# An antibody against a MarR-type domain from Haladaptatus

The target is a helix-turn-helix MarR-type domain from a Haladaptatus protein. Its site centred on a helical stretch that presents charged R41 and R47, polar Q42, H45 and N46, aromatic Y43, and a nonpolar patch around G49, I50, A53 and A54.

Target sequence: MLPRNSNRTVSLTDVDKEILEILRSGRATQSYIVDETGRSRQYVHNRLGILTAAGYLENIHTKTALYELVGDPLANEENGG

The binder was an antibody Fv that started as: VH: QVQLQQSGPGLVKPSGTLSLTCAVSGASVSDPYYWSWVRQSPGRGLEWIGGIDDREETHYSPSLKSRVTMSVDQPKNQFSLHLTSVTAADTAVYYCARFDVGSTYWGQGTLVTVSS VL: DIQLTQSPSSLSVSVGDRVTITCRASQAIDDNLAWYQQKPGKAPKLLLYAASFLASGVPSRFSGSGSGTDFTLTISSLQPEDFATYYCQHYDDISFFGGGTKVEIK

Co-folded model of the target and the binder:
Amino acid sequence: MLPRNSNRTVSLTDVDKEILEILRSGRATQSYIVDETGRSRQYVHNRLGILTAAGYLENIHTKTALYELVGDPLANEENGG
Amino acid sequence: QVQLQQSGPGLVKPSGTLSLTCAVSGASVSDPYYWSWVRQSPGRGLEWIGGIDDREETHYSPSLKSRVTMSVDQPKNQFSLHLTSVTAADTAVYYCARFDVGSTYWGQGTLVTVSS
Amino acid sequence: DIQLTQSPSSLSVSVGDRVTITCRASQAIDDNLAWYQQKPGKAPKLLLYAASFLASGVPSRFSGSGSGTDFTLTISSLQPEDFATYYCQHYDDISFFGGGTKVEIK
């Protein structure tokens, strides 16, 4: 199933691919993703927002910023993470 | 609805300290967001001052780093800016902000004048 | 430090005109660039993020493009409410704004 954000195809950064890999293992908070990727909190926050807007993620608990993968853009790609 | 309300004095003497507070409603400063201050003067346009997160970790503009401190007061649901050793060059409108993806929330702005 | 150079610094245009504003970064910044609109006496308003994503409630006449170092904001048909100053911003741990582009009535 493809993501349903038809207004823009997201070009995935290396950090985006890392975020997707983390979320393939289960839900994760923004803080956990920041710690795992080693990227700045502001940068990770922005990438999570972009991936959510593209329909790939959902913030399922806004108080803790808990994210879930809901549409993996790399599920059927040979170079997906 | 997230709202940011600024308070603090609009007049500061040279070599004094500029102090502003941003009260948050409709959200918590302990939420995992990046809480920022931005200023604007005719000679500089928009200038980002710094940000503080829910872990109280700070990042500051390199040009202001030696004079700026930001803090969070979780019980009051507020975050604050302190800029020391001010000069006339620090005269500006100061905004607090929360930068979300796809939207931003801004305070109403505070004109701070540095004058004898 | 990353420097953002906007051009032009000002424009004189008419309602209905197509407006193009550029922002050039001193080094590559991927798509980590936002655009803001500001009217006198008001806080800036986010128009675009990640170079090309429209912010909530922003009309579709605004569009953005670019990655790396060269970025463009386009207003396809200028409306009376679009006379304002426009700023680009690069964001990471530390943030930088461009110098602004003032869009004025001809």

Numbering is sequential along each chain; binder residues carry VH or VL, and the rest belong to the target. Every structure and effect on binding here was computed rather than measured.

## The flanks at R41 and I50

Trial 1 combined VH S30Y, VH D53W and VL F53M, and ranked level with the start. The VH tryptophan lay against R41, Q42 and H45 but gave up the aspartate's salt bridge to R41, which VH E57 picked up. The VL methionine kept V10 and lost I50, while VH Y30 found no lasting partner.

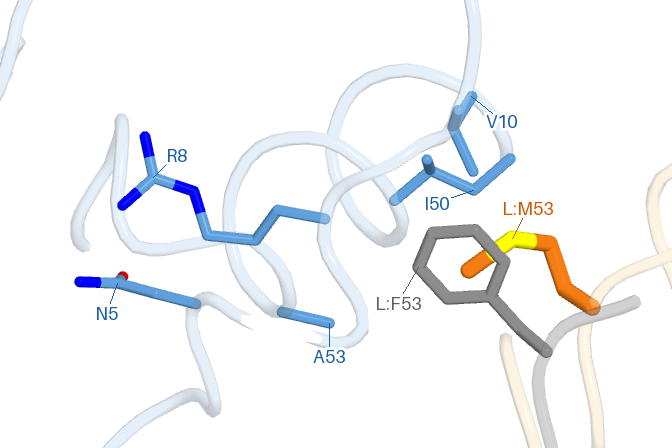
VL F53M near V10 and I50, with the old side chain gray, the new one orange and target residues blue. The close-ups each come from a single predicted structure, whose polar contacts are dashed; the text goes by what most predictions agree on, which may be fewer bonds.

VL F53D with VL Y91H, in trial 2, ranked far lower. The original rings had rested on V10 and I50, and on N46, respectively. No reliable binding mode emerged for the variant; a carboxylate facing nonpolar residues is a plausible cause, though either mutation could have been responsible.

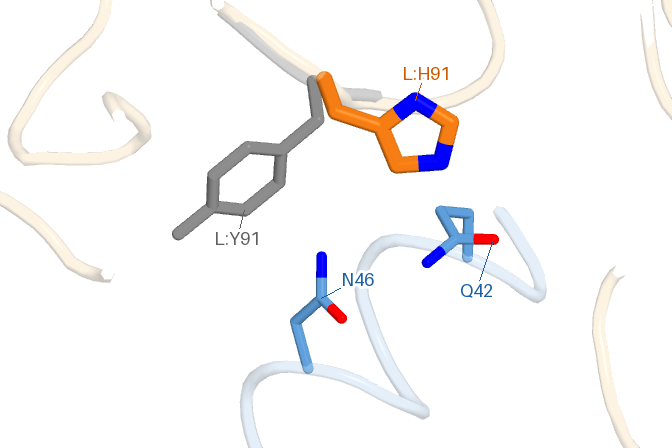
VL Y91H near Q42 and N46, with the variant laid onto the earlier pose.

Trial 3, VH R55Y plus VL S52R, left the ranking essentially unchanged. VH R55 had formed a salt bridge with D35 while sitting close to the like charge of R41. Tyrosine removed both attraction and repulsion, perhaps an even trade, and leaned on S31 and R41. VL R52 added a hydrogen bond to the T9 backbone.

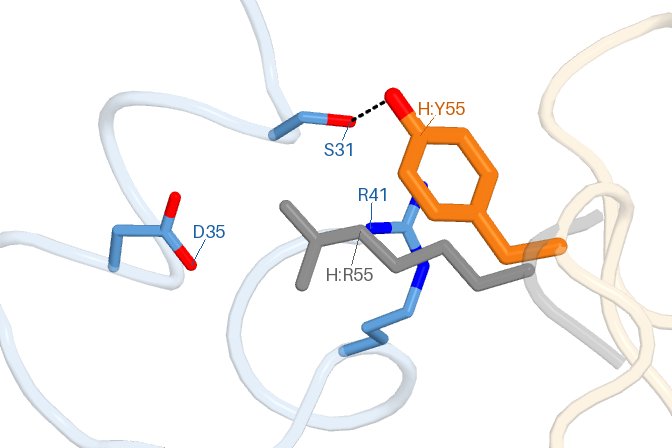
VH R55Y beside S31, D35 and R41.

In trial 4, VH P32L, VH R55Q and VL S52W together ranked no higher or lower. The leucine stayed against A65 but lost the backbone hydrogen bond to Q30. The glutamine still touched R41, without the D35 salt bridge, and the tryptophan reached R8.

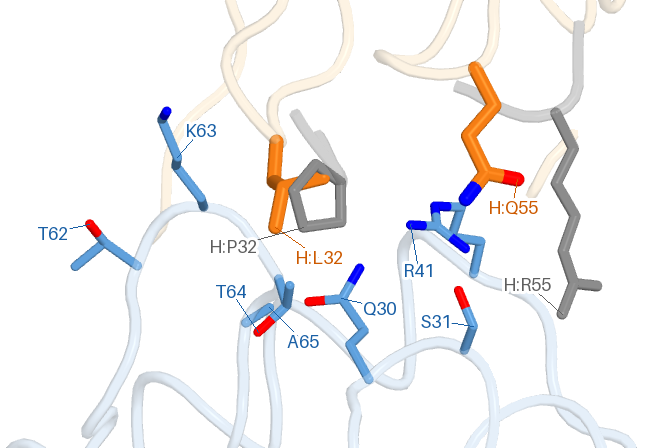
VH P32L and VH R55Q with Q30, S31, R41 and A65.

## The middle of the helix, Q42 to N46

Trial 5 paired VH F99Y with VL Y49D and ranked alongside the start. VH F99 had only grazed Q42 and H45, whereas tyrosine settled against N46. The VL aspartate lost the old ring's contact with I50, but VH V101 traded H45 for I50, possibly compensating.

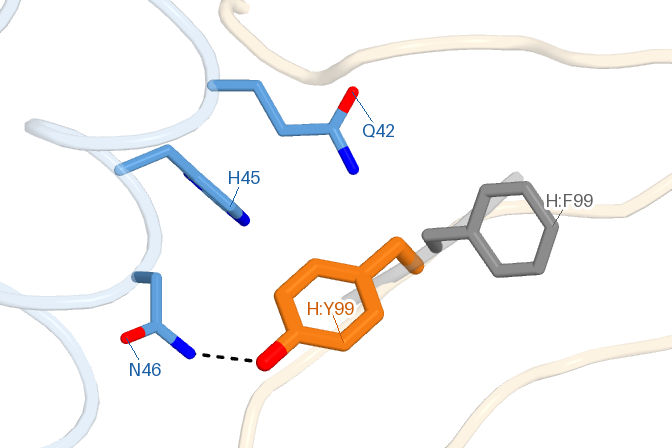
VH F99Y near Q42, H45 and N46.

VH S30T, VH F99P and VL F53Q ranked lower in trial 6. The variant could not be placed with confidence, so its contacts offer no explanation. Proline may have distorted CDR-H3, or glutamine may have been too polar for V10 and I50.

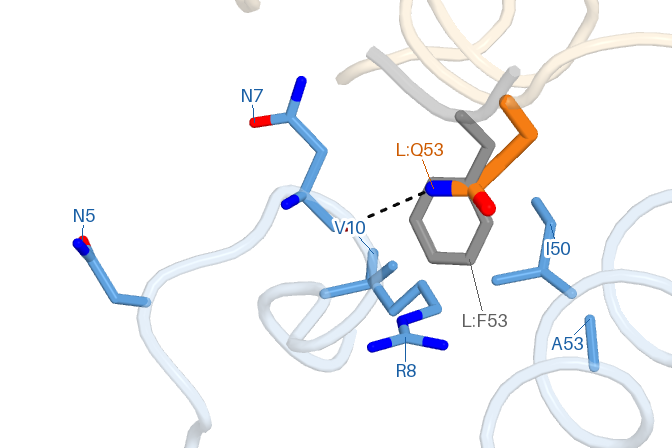
VL F53Q near V10, I50 and A53.

For trial 7, VH Y34D and VH D54G, the ranking held steady. VH Y34 gave up its contact with Q42, and the replacement aspartate formed a salt bridge with R41 as the glycine lost one. R41 could apparently take its acidic partner from either loop.

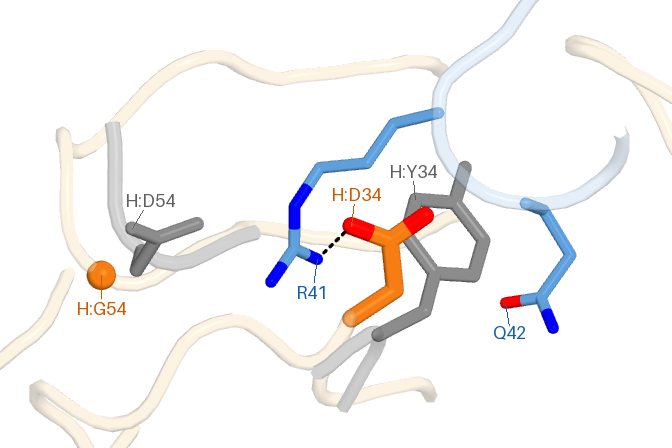
VH Y34D and VH D54G beside R41 and Q42.

## CDR-L1 around Y43 and R47

Trial 8 introduced VH Y33G and VL D30L, and ranked on a par with the start. Losing the VH ring left little contact with H45 at that position, although VH D100 gained a hydrogen bond to it. The leucine lay against Y43, which aspartate had only brushed.

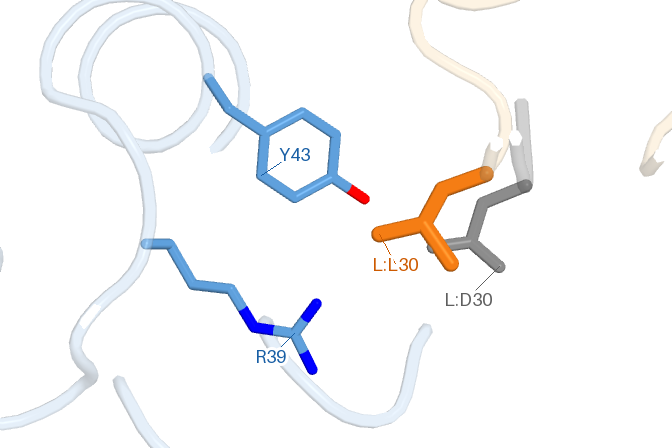
VL D30L near R39 and Y43, with the old binder laid onto the new pose.

VH S30W and VL D30I made little difference in trial 9. Isoleucine also met Y43, while the tryptophan made no persistent contact. Both trials suggest that a greasy side chain at VL 30 offered little alone.

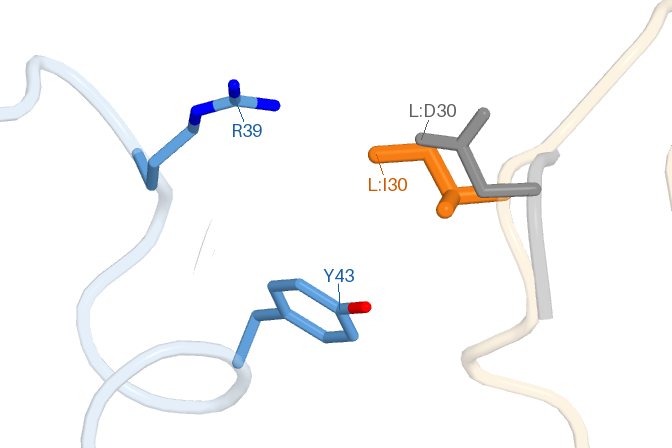
VL D30I near R39 and Y43, with the old binder laid onto the new pose.

Trial 10 brought together VH R55Y, VL D30E and VL N32L, and ranked far higher, becoming the running best. Glutamate, one carbon longer than aspartate, lay against Y43, hydrogen-bonded to it and formed a salt bridge with R47. Leucine gave the Y43 ring a nonpolar neighbour in place of asparagine. VH Y55 hydrogen-bonded to S31 and R41, replacing the arginine's mix of attraction and repulsion.

Elsewhere, VH D100 gained a hydrogen bond to H45, VH D53 lost its R41 salt bridge, and VL Y49 and VL F53 left I50, gaining A53 and A54 respectively. VH R55Y had brought no gain in trial 3, so the VL pair or the combination probably mattered. All three mutations were carried forward.

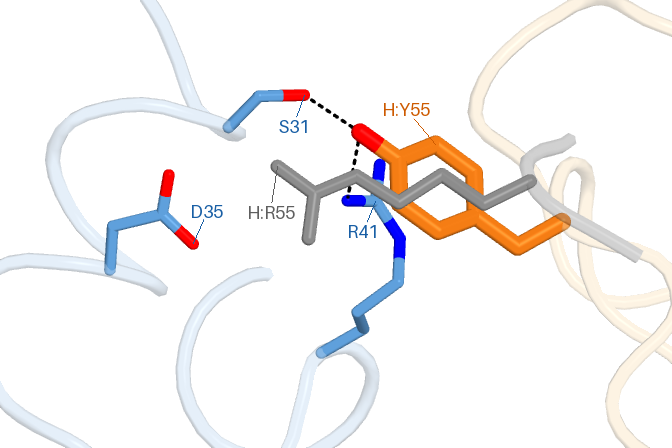
VH R55Y with S31, D35 and R41.

Trial 11 added VL D31N and VL D93E, and ranked even with the running best. The asparagine held R47 by a hydrogen bond instead of a salt bridge, perhaps tolerable with VL E30 supplying charge nearby. The glutamate preserved a hydrogen bond to S40 and lay closer against it.

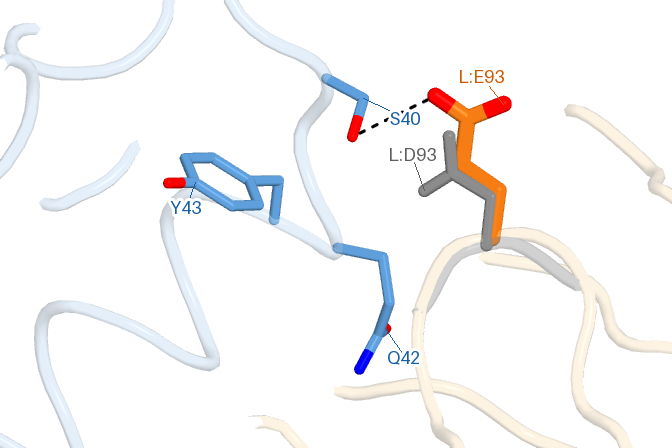
VL D93E near S40, Q42 and Y43.

The reversion VH Y55R, together with VL L32F, ranked far lower in trial 12. Arginine regained D35 but again crowded R41. Phenylalanine reached beyond Y43 to N46, R47 and I50, yet the salt bridge from VL E30 to R47 and the hydrogen bond from VH D100 to H45 disappeared. The larger ring may have disturbed those pairings, though the reversion could equally explain the drop.

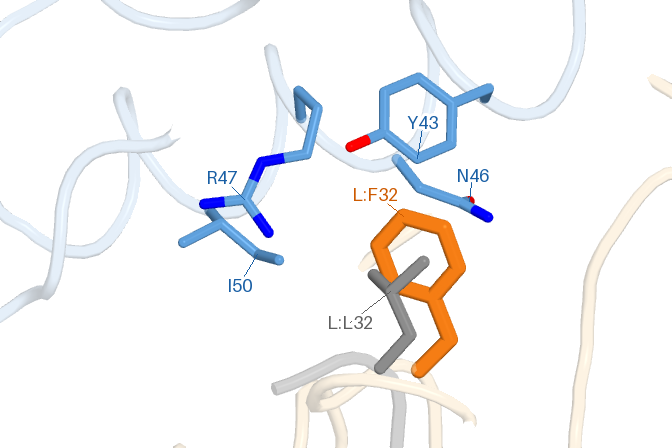
VL L32F among Y43, N46, R47 and I50.

## The edges at A54 and A65

Trial 13 tested VH D53T and VL F53N, which ranked far lower and gave no dependable model of the complex. The aspartate had rested against R41, and the phenylalanine had covered R8, V10, A53 and A54. Once again a polar residue at VL 53 accompanied an uncertain pose, though never as the only mutation.

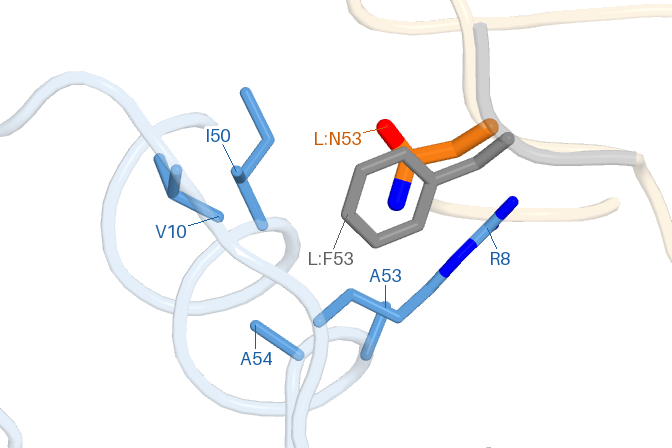
VL F53N near R8, V10, A53 and A54, with the variant laid onto the earlier pose.

With VH P32I and VL I94G, trial 14 ranked higher, and both mutations entered the running best. The new isoleucine kept A65 but let go of K63, and VL 94 had no stable target contact before or after. VH D53 recovered its salt bridge to R41, VH Y55 lost its hydrogen bond there, and VL Y91 shifted its packing from N46 to Q42. Removing a proline and adding a glycine may have let the loops settle differently; the direct contacts do not explain the gain.

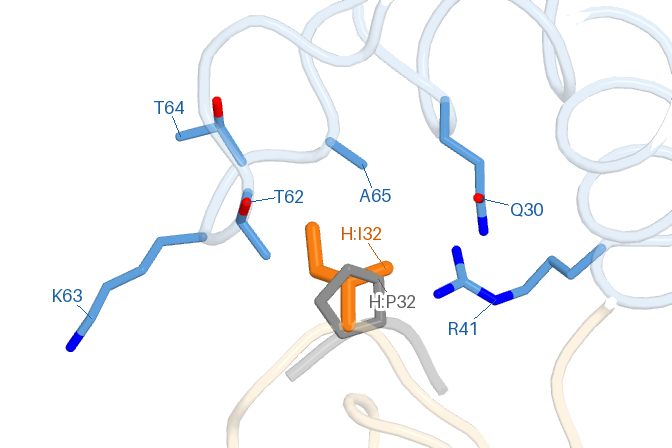
VH P32I near K63, T64 and A65.

## CDR-H3 and the VL loops along the helix

In trial 15, VH D31L, VH V101P and VL D92K ranked far lower. Valine had fitted against N46, G49 and I50; proline met H45 and G49 instead, and neighbouring VH D100 lost its bond to H45. The lysine gave up a hydrogen bond to the Y43 backbone and brought positive charge toward an arginine-rich helix, while VL D93 lost its bond to S40. VH 31 only skimmed K63 either way, making the other mutations likelier causes.

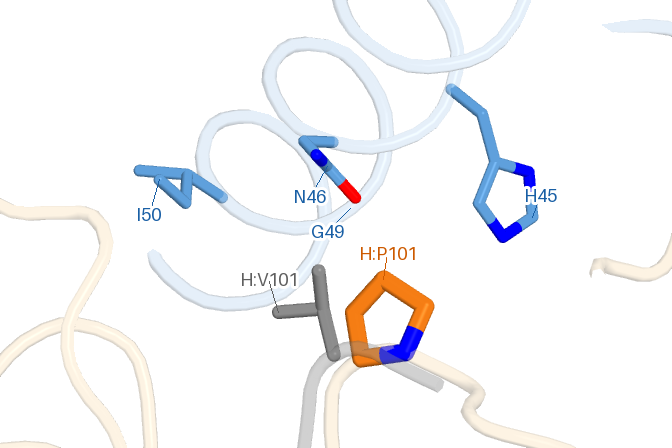
VH V101P beside H45, N46, G49 and I50.

Trial 16, VH D100Q with VL Y49K, also ranked far lower. Glutamine touched H45 and G49 without reproducing the aspartate's hydrogen bond, and lysine scarcely reached A53, where tyrosine had rested. Hydrogen bonds from the VL Y91 backbone to N46 and from VL D92 to the Y43 backbone went too, suggesting that the disturbance spread.

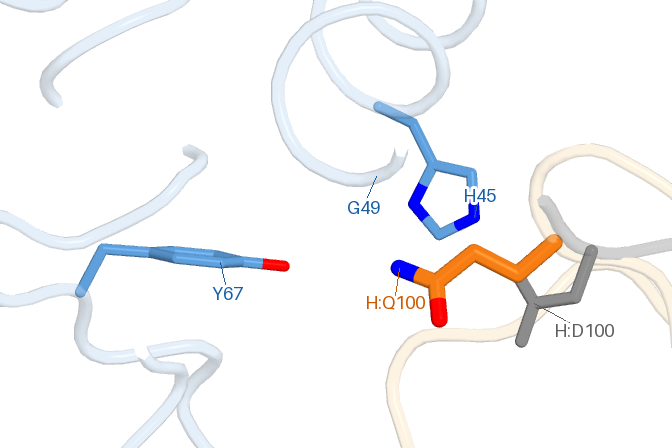
VH D100Q near H45 and G49.

VH D31E and VL L54K, in trial 17, ranked much like the running best. The original residues had only brushed K63 and R8 respectively, and neither replacement held a contact, so there was probably little to lose.

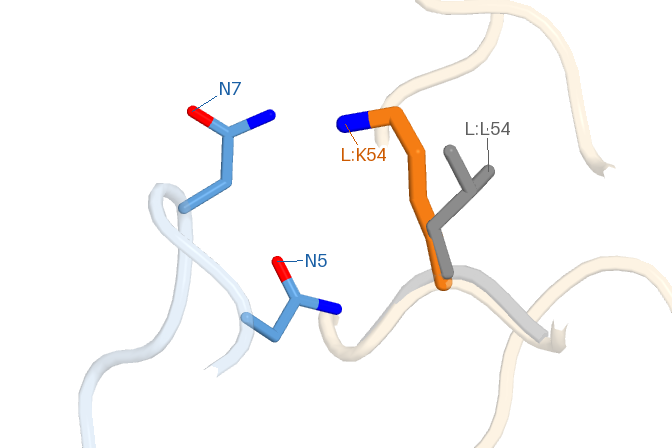
VL L54K near N5 and N7.

Trial 18 combined VL F53Y and VL Y91D, and ranked far lower. The pose shifted, with VL Y53 lying on I50 rather than R8, A53 and A54. The aspartate hardly reached Q42 and lost the backbone bond to N46. New hydrogen bonds from CDR-H1 to T62 and K63 apparently could not make up for losing those to S31 and H45.

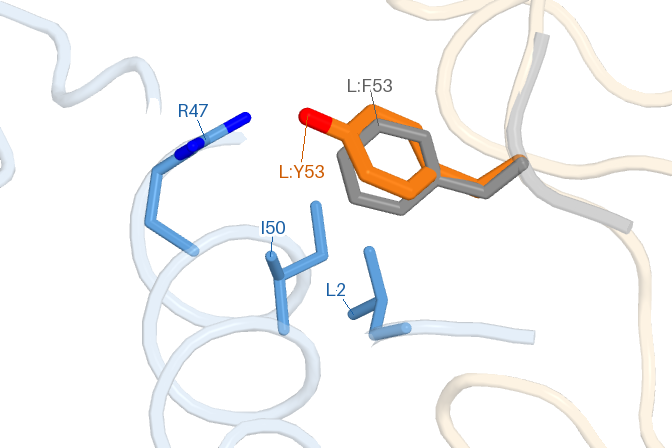
VL F53Y near L2, R47 and I50, with the old binder laid onto the new pose.

## The interface as a whole

The best design came from trial 14 and carried VH P32I, VH R55Y, VL D30E, VL N32L and VL I94G. It ranked far higher than the start, with a confidently predicted interface.

Its sequences: VH: QVQLQQSGPGLVKPSGTLSLTCAVSGASVSDIYYWSWVRQSPGRGLEWIGGIDDYEETHYSPSLKSRVTMSVDQPKNQFSLHLTSVTAADTAVYYCARFDVGSTYWGQGTLVTVSS VL: DIQLTQSPSSLSVSVGDRVTITCRASQAIEDLLAWYQQKPGKAPKLLLYAASFLASGVPSRFSGSGSGTDFTLTISSLQPEDFATYYCQHYDDGSFFGGGTKVEIK

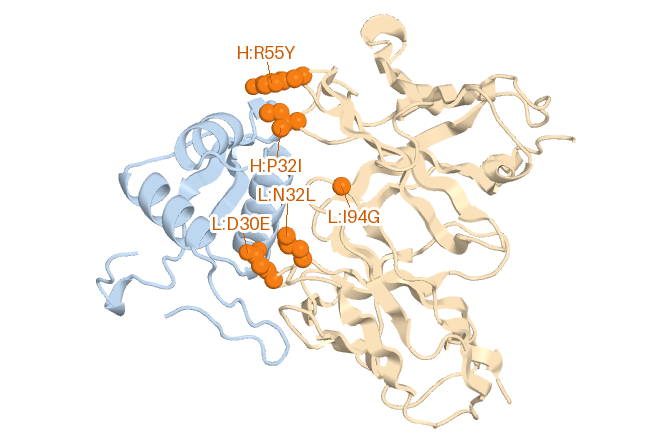
The final complex, with the target pale blue, the binder pale orange and side chains that differ from the start as orange spheres.

The predictions favor acidic partners for the target's arginines: VL E30 and VL D31 at R47, and VH D53 at R41, though some of these charges could be replaced or moved. They also favor leucine at VL 32 against Y43 and tyrosine at VH 55 beside S31 and R41. Along the helix, the preferred arrangement had VH D100 hydrogen-bonding to H45, compact VH V101 against N46, G49 and I50, aromatic VL Y91 at Q42, and VL D92 and VL D93 bonding to the Y43 backbone and S40. VL 53 appeared to need a hydrophobic side chain near A53 and A54, and VH I32 with VL G94 suited the edges.

The same predictions argue against small polar residues at VL 53, proline in CDR-H3, replacing VL Y91, extra bulk at VL 32, and positive charge at VH 55, VL 49 or VL 92. Because mutations always came in groups, these preferences are inferences about combinations rather than isolated effects.